# Substitutions in a minibinder against a plant BTB domain-containing protein

The target, a BTB domain-containing protein from Pentapetalae (possibly a single domain of it): MYTNAVTVATVPVLLDVLMAADKFEVASCMRHCSRVLRNMHMTHKSALLYPELPSSVLMAKAVQPLTDTAKQFLAARYKDITKF

The starting minibinder, 77 residues long: SPEYRIVKYKTKQISKDEYELDLLLNNETKIRRILVRHFKGRFIGIAPITINGKNYFLIVIFDKNGRIIKAFLLPIN

A model of the two together, with the target as the first chain:
């Protein structure tokens, strides 16, 4: 059964939507997904996921504030993160 | 306050990687038609929607069997 009230999406779901929006060429959806992700509580795990996005997504102007925020988060908390 | 829910839906395959989704929301009488496209083994529909004067993207995610597994609204600011 589908019990779907409108719900808050999780980080993994929003990343799938962000990547799908890129492939589907829905730029405004990418922008809004990126804004929502940037405003969510950032954790070590989520901050490490954002640099792993496909290069086409990382190069999108709408995504750069998200990845910049993730870089700042990691730099402030984890000096010896070799992948960053 | 009333919540939006998908009351019923049906799909029609229009190409290898595309479905047409017809769906009815609980507070509407008109069927909405959404293009749903394949991505990473699932089908994802992204369509603009206006609810009580506010704009959203309606996101619908199917599994490989044509069942909706997630639907949510992404606010547009």
């Amino acid at each position: 059964m589908y019990t779907n009230a409108v719900t808050v999406a999780t980080v993994p779901v929003l990343l799938d939507v962000l990547m799908a929006a890129d492939k589907f060429e829905v730029a405004s959806c990418m922008r809004h997904c990126s804004r929502v992700l940037r405003n969510m509580h950032m954790t070590h795990k989520s901050a490490l996921l954002y640099p792993e996005l496909p290069s086409s997504v990382l190069m999108a102007k709408a995504v750069q504030p998200l990845t910049d925020t993730a870089k700042q988060f990691l730099a402030a908390r984890y000096k010896d993160i070799t992948k960053f | 306050s009333p919540e939006y829910r998908i009351v019923k839906y049906k799909t029609k395959q229009i190409s290898k990687d595309e479905y047409e989704l017809d769906l009815l929301l609980n507070n509407e009488t008109k069927i909405r038609r959404i293009l749903v496209r394949h991505f990473k083994g699932r089908f994802i529909g992204i369509a603009p929607i206006t609810i009580n004067g506010k704009n959203y993207f309606l996101i619908v995610i199917f599994d490989k069997n044509g069942r909706i597994i997630k639907a949510f609204l992404l606010p547009i600011n």

The site had two parts. One was a largely hydrophobic helical surface on the target, including V13, V17, A20, F24, C29, H32 and V36, which the binder covered with side chains mostly from strands 3 to 6. The other was the target's N-terminal loop, where V6 and A9 met the binder.

All structures and binding effects described here were predicted, and none was measured. Each variant was built on the parent sequence, meaning the best design up to that point, and replaced it only if computed binding went up.

## I to F at position 6 and L to N at position 74

The binder's I6, in a loop, had no consistent contact with the target, while L74, on strand 6, rested against the target's H32, C33 and V36. Computed binding went up, and both substitutions were carried forward.

F6 lay against the target's T3 and N4 and shared a backbone hydrogen bond with N4. N74 left the helix contacts behind and hydrogen-bonded to the backbone of target A9, while binder D63 gained a hydrogen bond to target Y2. A better hold on the N-terminal loop probably explains the gain, though neither substitution can be credited alone.

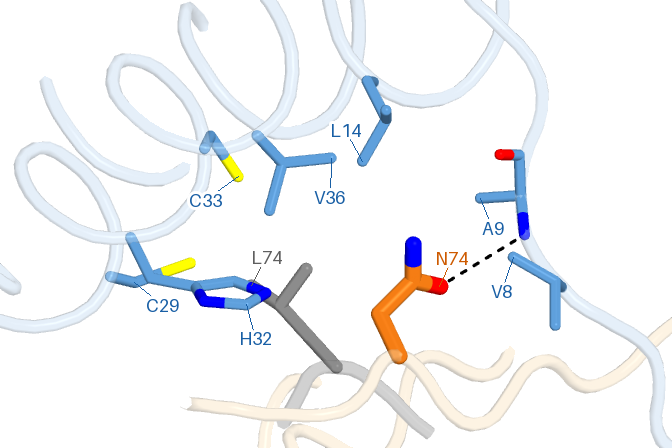
L to N at position 74, with the old side chain gray, the new one orange, and target residues including A9, H32, C33 and V36 blue. Throughout, dashed lines are the polar contacts of just the one model drawn; some don't hold up in repeat predictions, and the text doesn't count them.

## F to E at position 6

The binder's F6 lay along the target's T3 and N4. With glutamate there, computed binding went down steeply, and the complex could not be modelled reliably. A flexible, charged side chain is presumably a poor replacement for a flat ring against this loop.

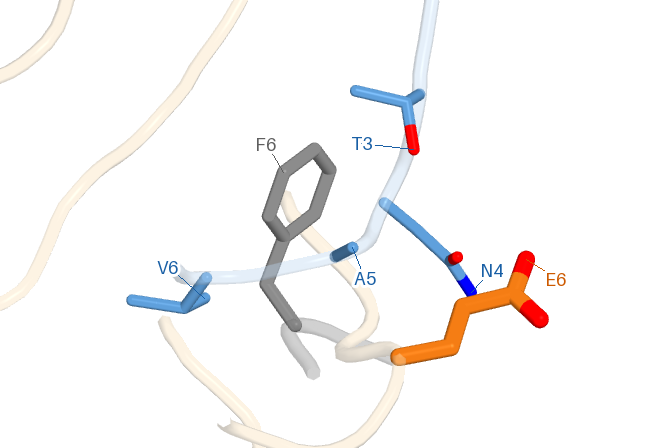
F to E at position 6, overlaid on the parent's pose beside target T3 to V6.

## R to M at position 5

R5, in the same binder loop, touched the target's N4. The substitution sent computed binding far down. M5 touched target T3 instead, and the backbone hydrogen bonds from binder Y4 to target V6 and from binder F6 to target N4 both disappeared. A new salt bridge between binder K40 and target D16 evidently did not compensate.

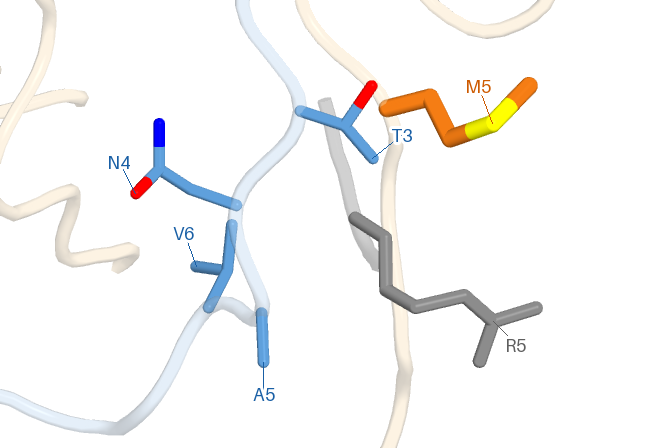
R to M at position 5, with target T3 to V6.

## R to K at position 42

On strand 4, the binder's R42 formed a salt bridge with the target's D16. Computed binding went up with lysine, and this variant became the parent sequence.

K42 kept the salt bridge. Elsewhere, binder N74 gained contacts with target V8 and V36, while binder I69 lost touch with target Y2. The smaller charged group may have let the binder settle more closely, but the contacts do not establish that.

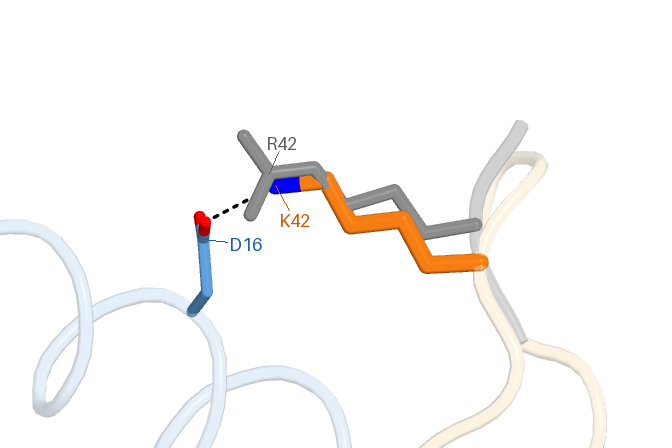
R to K at position 42, with target D16.

## Y to W at position 4

The binder's Y4 leaned on the target's V6, and their backbones were hydrogen-bonded. Tryptophan brought a large drop in computed binding. W4 kept both interactions, but binder F39 lost target F24 and binder I76 lost target H32. The larger ring may have shifted the binder on the helices.

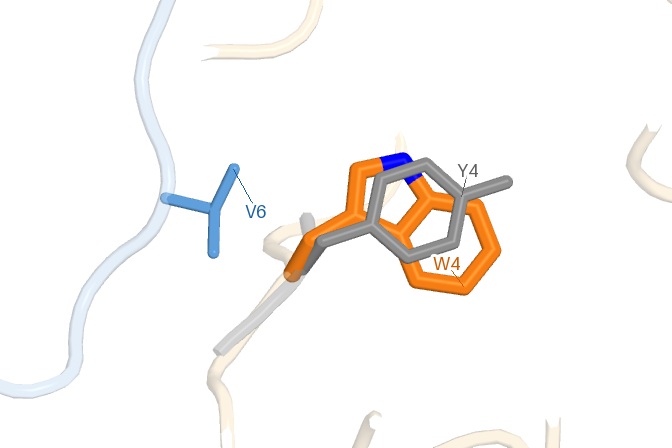
Y to W at position 4, with target V6.

## F to W at position 57

From strand 5, the binder's F57 reached the target's V17, C29, H32, C33 and V36. Computed binding went down. W57 touched S28, C29 and H32 but no longer V17, C33 or V36, and binder N74 lost target V8 and V36. The indole was probably too large for the hydrophobic hollow that held the phenyl ring.

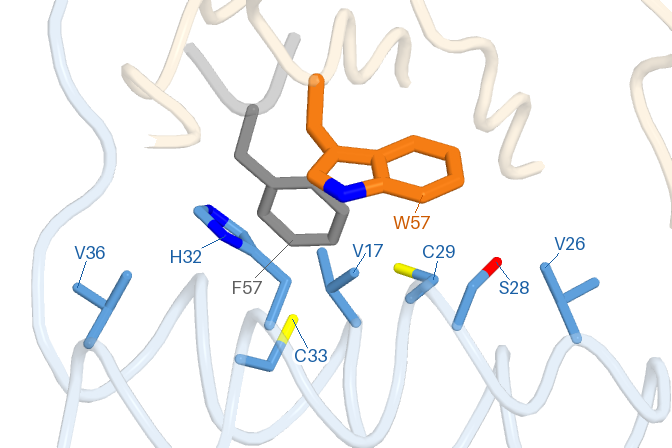
F to W at position 57, with target residues including V17, S28, C29, H32, C33 and V36.

## N to G at position 74

The binder's N74 touched the target's V8, A9 and V36 and hydrogen-bonded to the A9 backbone. With glycine, computed binding went down sharply and no dependable binding mode emerged. Glycine has no side chain to make those contacts, and its flexibility may also have loosened strand 6.

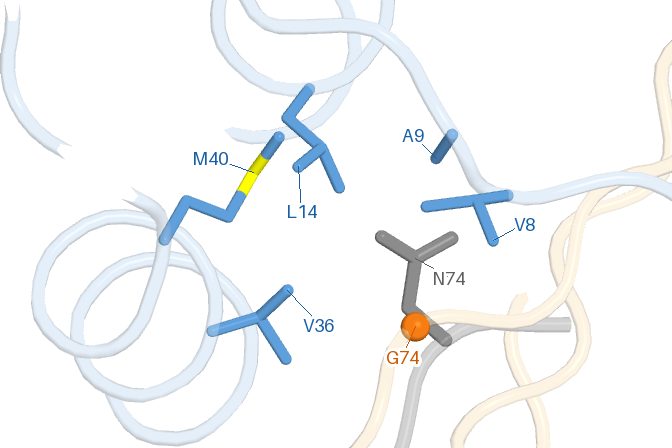
N to G at position 74, with target V8, A9, L14, V36 and M40.

## R to N at position 5

The binder's R5 lay against the target's N4. Computed binding again went down a long way. The asparagine still touched that residue, and binder I69 regained target Y2, so the contacts do not explain the loss. Arginine's charge or reach may matter here.

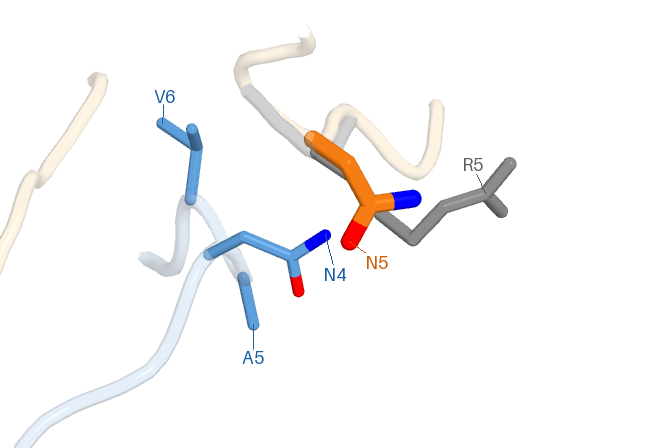
R to N at position 5, with target N4, A5 and V6.

## L to D at position 73

L73, on the binder's strand 6, touched the target's V6 and shared a backbone hydrogen bond with target T7. Aspartate drove computed binding far down and left the binder's placement uncertain. It put a charge beside a valine, and it is also a poor strand former, either of which could have disrupted the backbone pairing.

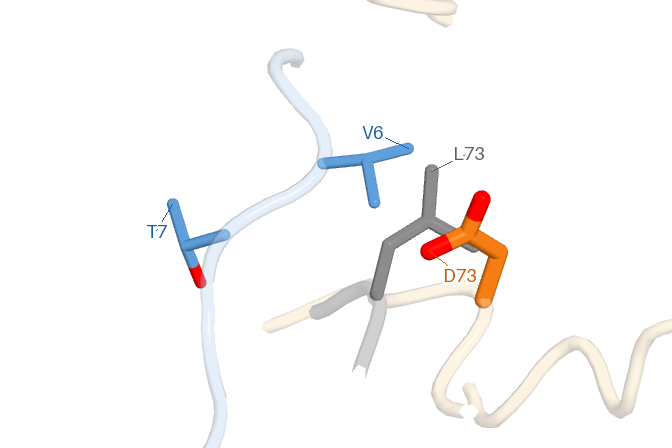
L to D at position 73, with target V6 and T7.

## R to F at position 5

Here an aromatic ring replaced the binder arginine that touched target N4. The fall in computed binding was large, and the prediction gave no trustworthy complex. Hydrophobic, small polar and aromatic replacements had now all done badly, which suggests a need for arginine itself.

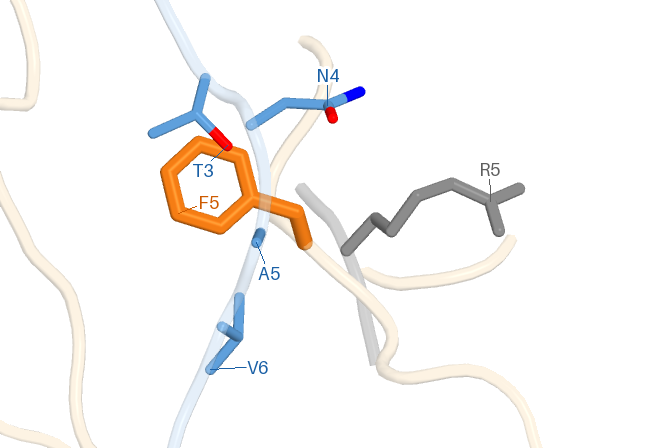
R to F at position 5, overlaid on the parent's pose beside target T3 to V6.

## R to K at position 37

The binder's R37, on strand 3, lay against the target's F24. Although the charge was conserved, computed binding went down heavily. K37 still touched F24, while binder F57 exchanged target V17 for L14. Arginine's flat guanidinium may suit an aromatic neighbor better, but the contacts hardly account for so large an effect.

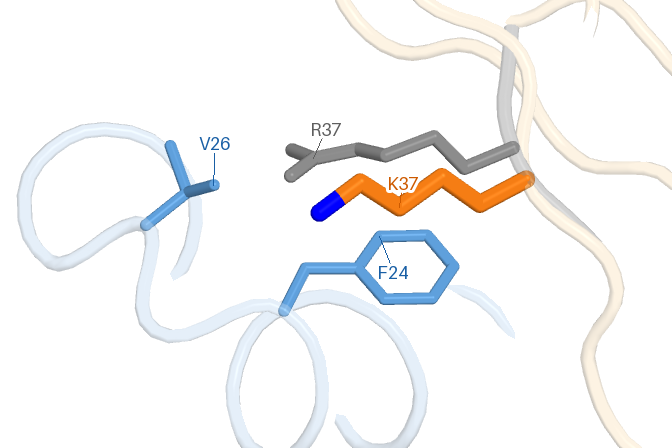
R to K at position 37, with target F24 and V26.

## Y to D at position 4

The binder's Y4 met target V6 through both side chain and backbone. Computed binding went far down with aspartate, and the model settled on no reliable arrangement. A short carboxylate probably could not give the valine the cover that a ring had.

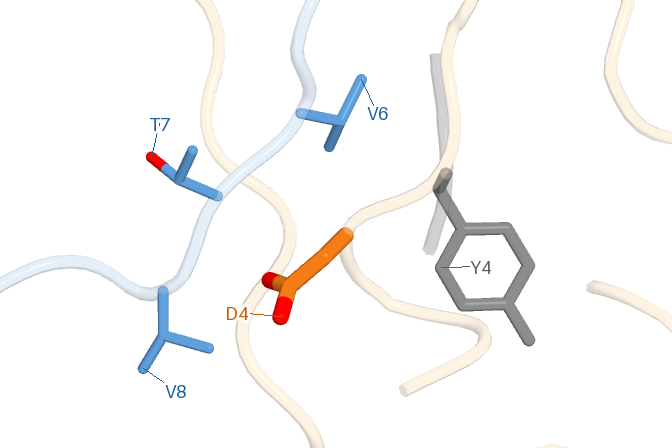
Y to D at position 4, overlaid on the parent's pose beside target V6, T7 and V8.

## L to F at position 25

L25, on the binder's strand 2, only grazed the target's V6. The result was a steep drop in computed binding. F25 came no closer to real contact, and binder Y4 lost its packing against V6. The added bulk may have displaced that tyrosine.

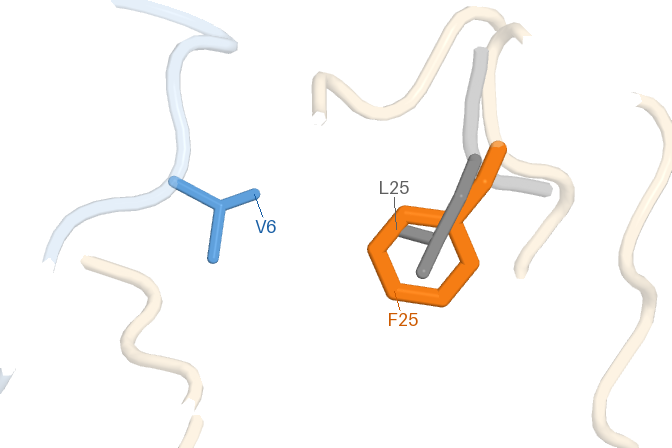
L to F at position 25, with target V6.

## F to L at position 6

The binder's F6 rested on the target's N4 and was hydrogen-bonded to it through the backbone. Leucine took computed binding down markedly. The backbone pairing survived, but the packing against N4 went, as did the contacts of binder Y4 with target V6 and binder F57 with target V17. Hydrophobicity alone seems insufficient here, and the ring's shape probably counts.

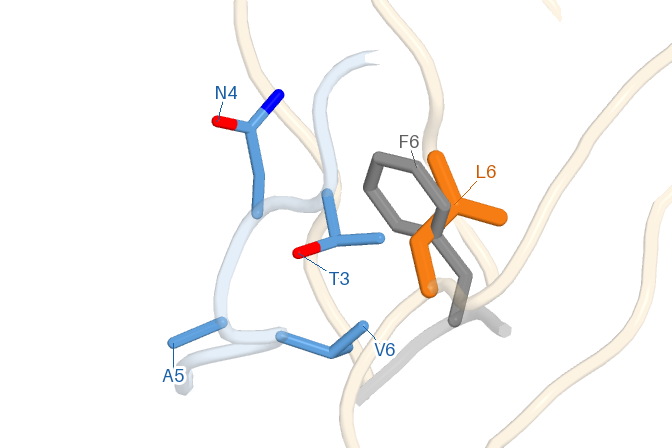
F to L at position 6, with target T3 to V6.

## R to M at position 37 and L to Y at position 73

The binder's R37 touched target F24, and its L73 touched target V6 while pairing with the T7 backbone. Together the substitutions made computed binding go down. Both new residues kept those interactions, but binder I46 lost target V17 and binder N74 lost target V8. The cost cannot be assigned to either substitution, although it was smaller than that of K37 or D73 alone.

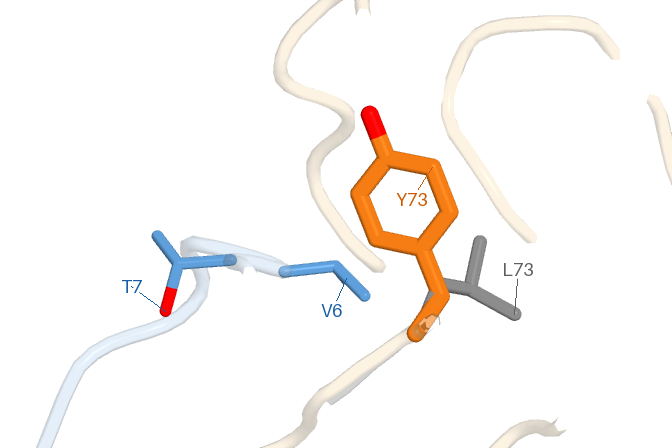
L to Y at position 73, with target V6 and T7.

## R to W at position 5 and I to F at position 44

The binder's R5 touched target N4, while I44, on strand 4, just brushed target V17, A20 and F24. Computed binding went down by a wide margin. W5 only skimmed the target's loop, and F44 met target D16 and V17. Binder F39, A71 and I76 lost target F24, V6 and H32, respectively. Since every single replacement of R5 had been costly, this says little about F44.

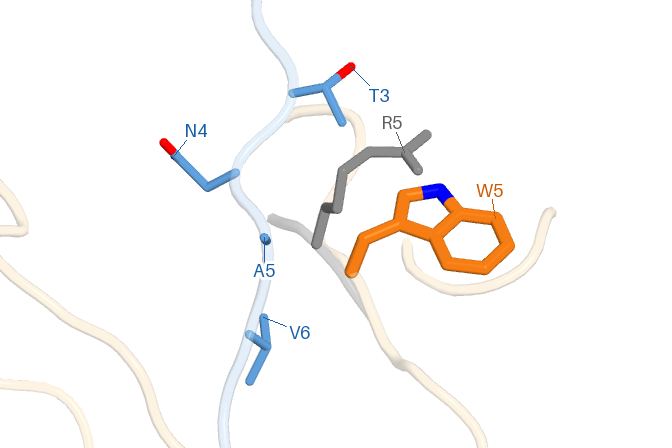
R to W at position 5, with target T3 to V6.

## Y to F at position 4 and F to Y at position 6

The binder's Y4 and F6 lay against the target's V6 and N4, respectively, each with backbone hydrogen bonding. When the two rings were swapped, computed binding went down. Y6 added a hydrogen bond to the backbone of target T3, but F4 lost its packing against V6, and binder F57 and N74 also shed contacts. The loss was milder than for the other replacements at these positions, perhaps because both rings stayed about the same size.

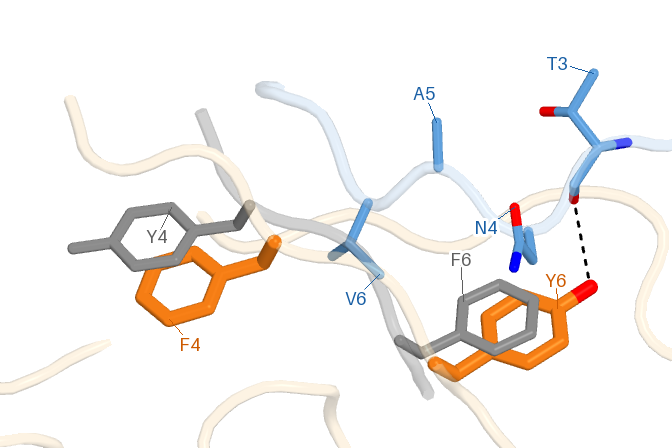
Y to F at position 4 and F to Y at position 6, with target T3 to V6.

## I to V at position 59

The binder's I59, on strand 5, sat against the target's V17. Removing one methyl group sent computed binding sharply down. V59 still touched V17 and no other contact changed, so the cause is unclear, though a small cavity in the hydrophobic interface is plausible.

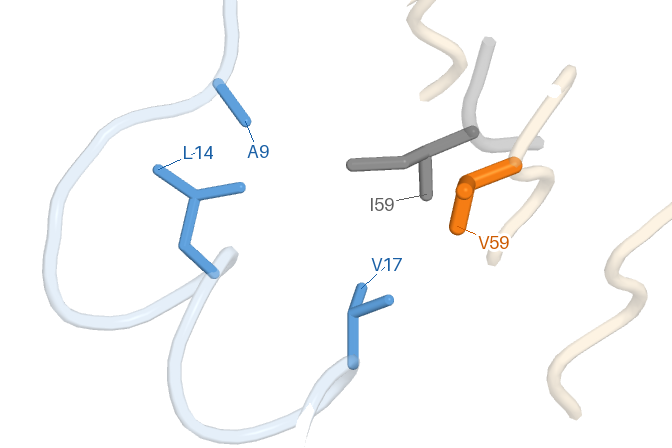
I to V at position 59, with target A9, L14 and V17.

## I to E at position 46

On strand 4, the binder's I46 touched the target's V17 and C29. Computed binding went up, and the glutamate was kept.

E46 retained only C29 and formed no salt bridge with the target. Binder F57 gained target L14 and binder F72 gained target V8, while binder F39 lost target F24. The glutamate may have turned its charge toward solvent and let its neighbors repack, but the contacts offer no firm explanation.

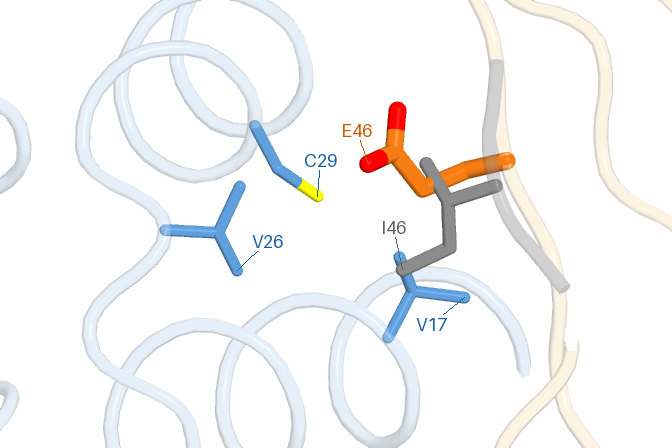
I to E at position 46, with target V17, V26 and C29.

## The resulting design

The best design overall carried I to F at position 6, R to K at position 42, I to E at position 46 and L to N at position 74. Its computed binding was far above that of the starting design, and its interface was predicted with confidence.

Final sequence: SPEYRFVKYKTKQISKDEYELDLLLNNETKIRRILVRHFKGKFIGEAPITINGKNYFLIVIFDKNGRIIKAFLNPIN

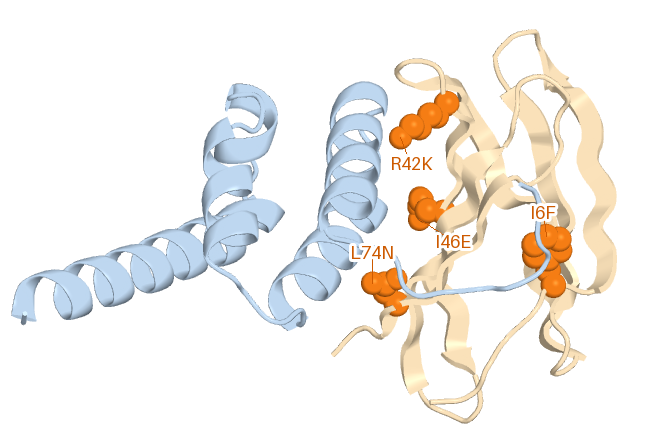
The whole final complex, with the target pale blue, the binder pale orange and the side chains that differ from the start as orange spheres.

## What this target wants from a binder

The predictions favor a binder that holds the target's N-terminal loop as well as its helices. Binder Y4 and F6 paired backbones with target V6 and N4, and binder A71 and L73 paired with target T7. This arrangement did best with tyrosine at position 4, phenylalanine at 6, leucine at 73 and an asparagine at 74 that could reach the backbone of target A9. Arginine at 5, hydrogen-bonded to target N4 in the final model, outperformed every replacement.

On the helices, the predictions favor closely fitted hydrophobic side chains: phenylalanine at binder position 57 amid target L14, V17, C29, H32, C33 and V36, and isoleucine at 59 against V17. Binder F39 and F72 also made broad contacts but were never varied. The preferred charged residues were arginine at 37 beside target F24, lysine at 42 opposite target D16, and glutamate at 46 beside target C29.

The models argue against acidic residues at binder positions 4, 6 and 73, glycine at 74, extra bulk at 4, 25 and 57, and smaller side chains at 6 and 59. Conservative substitutions were not reliably safe either: R to K raised computed binding at position 42 and lowered it greatly at position 37.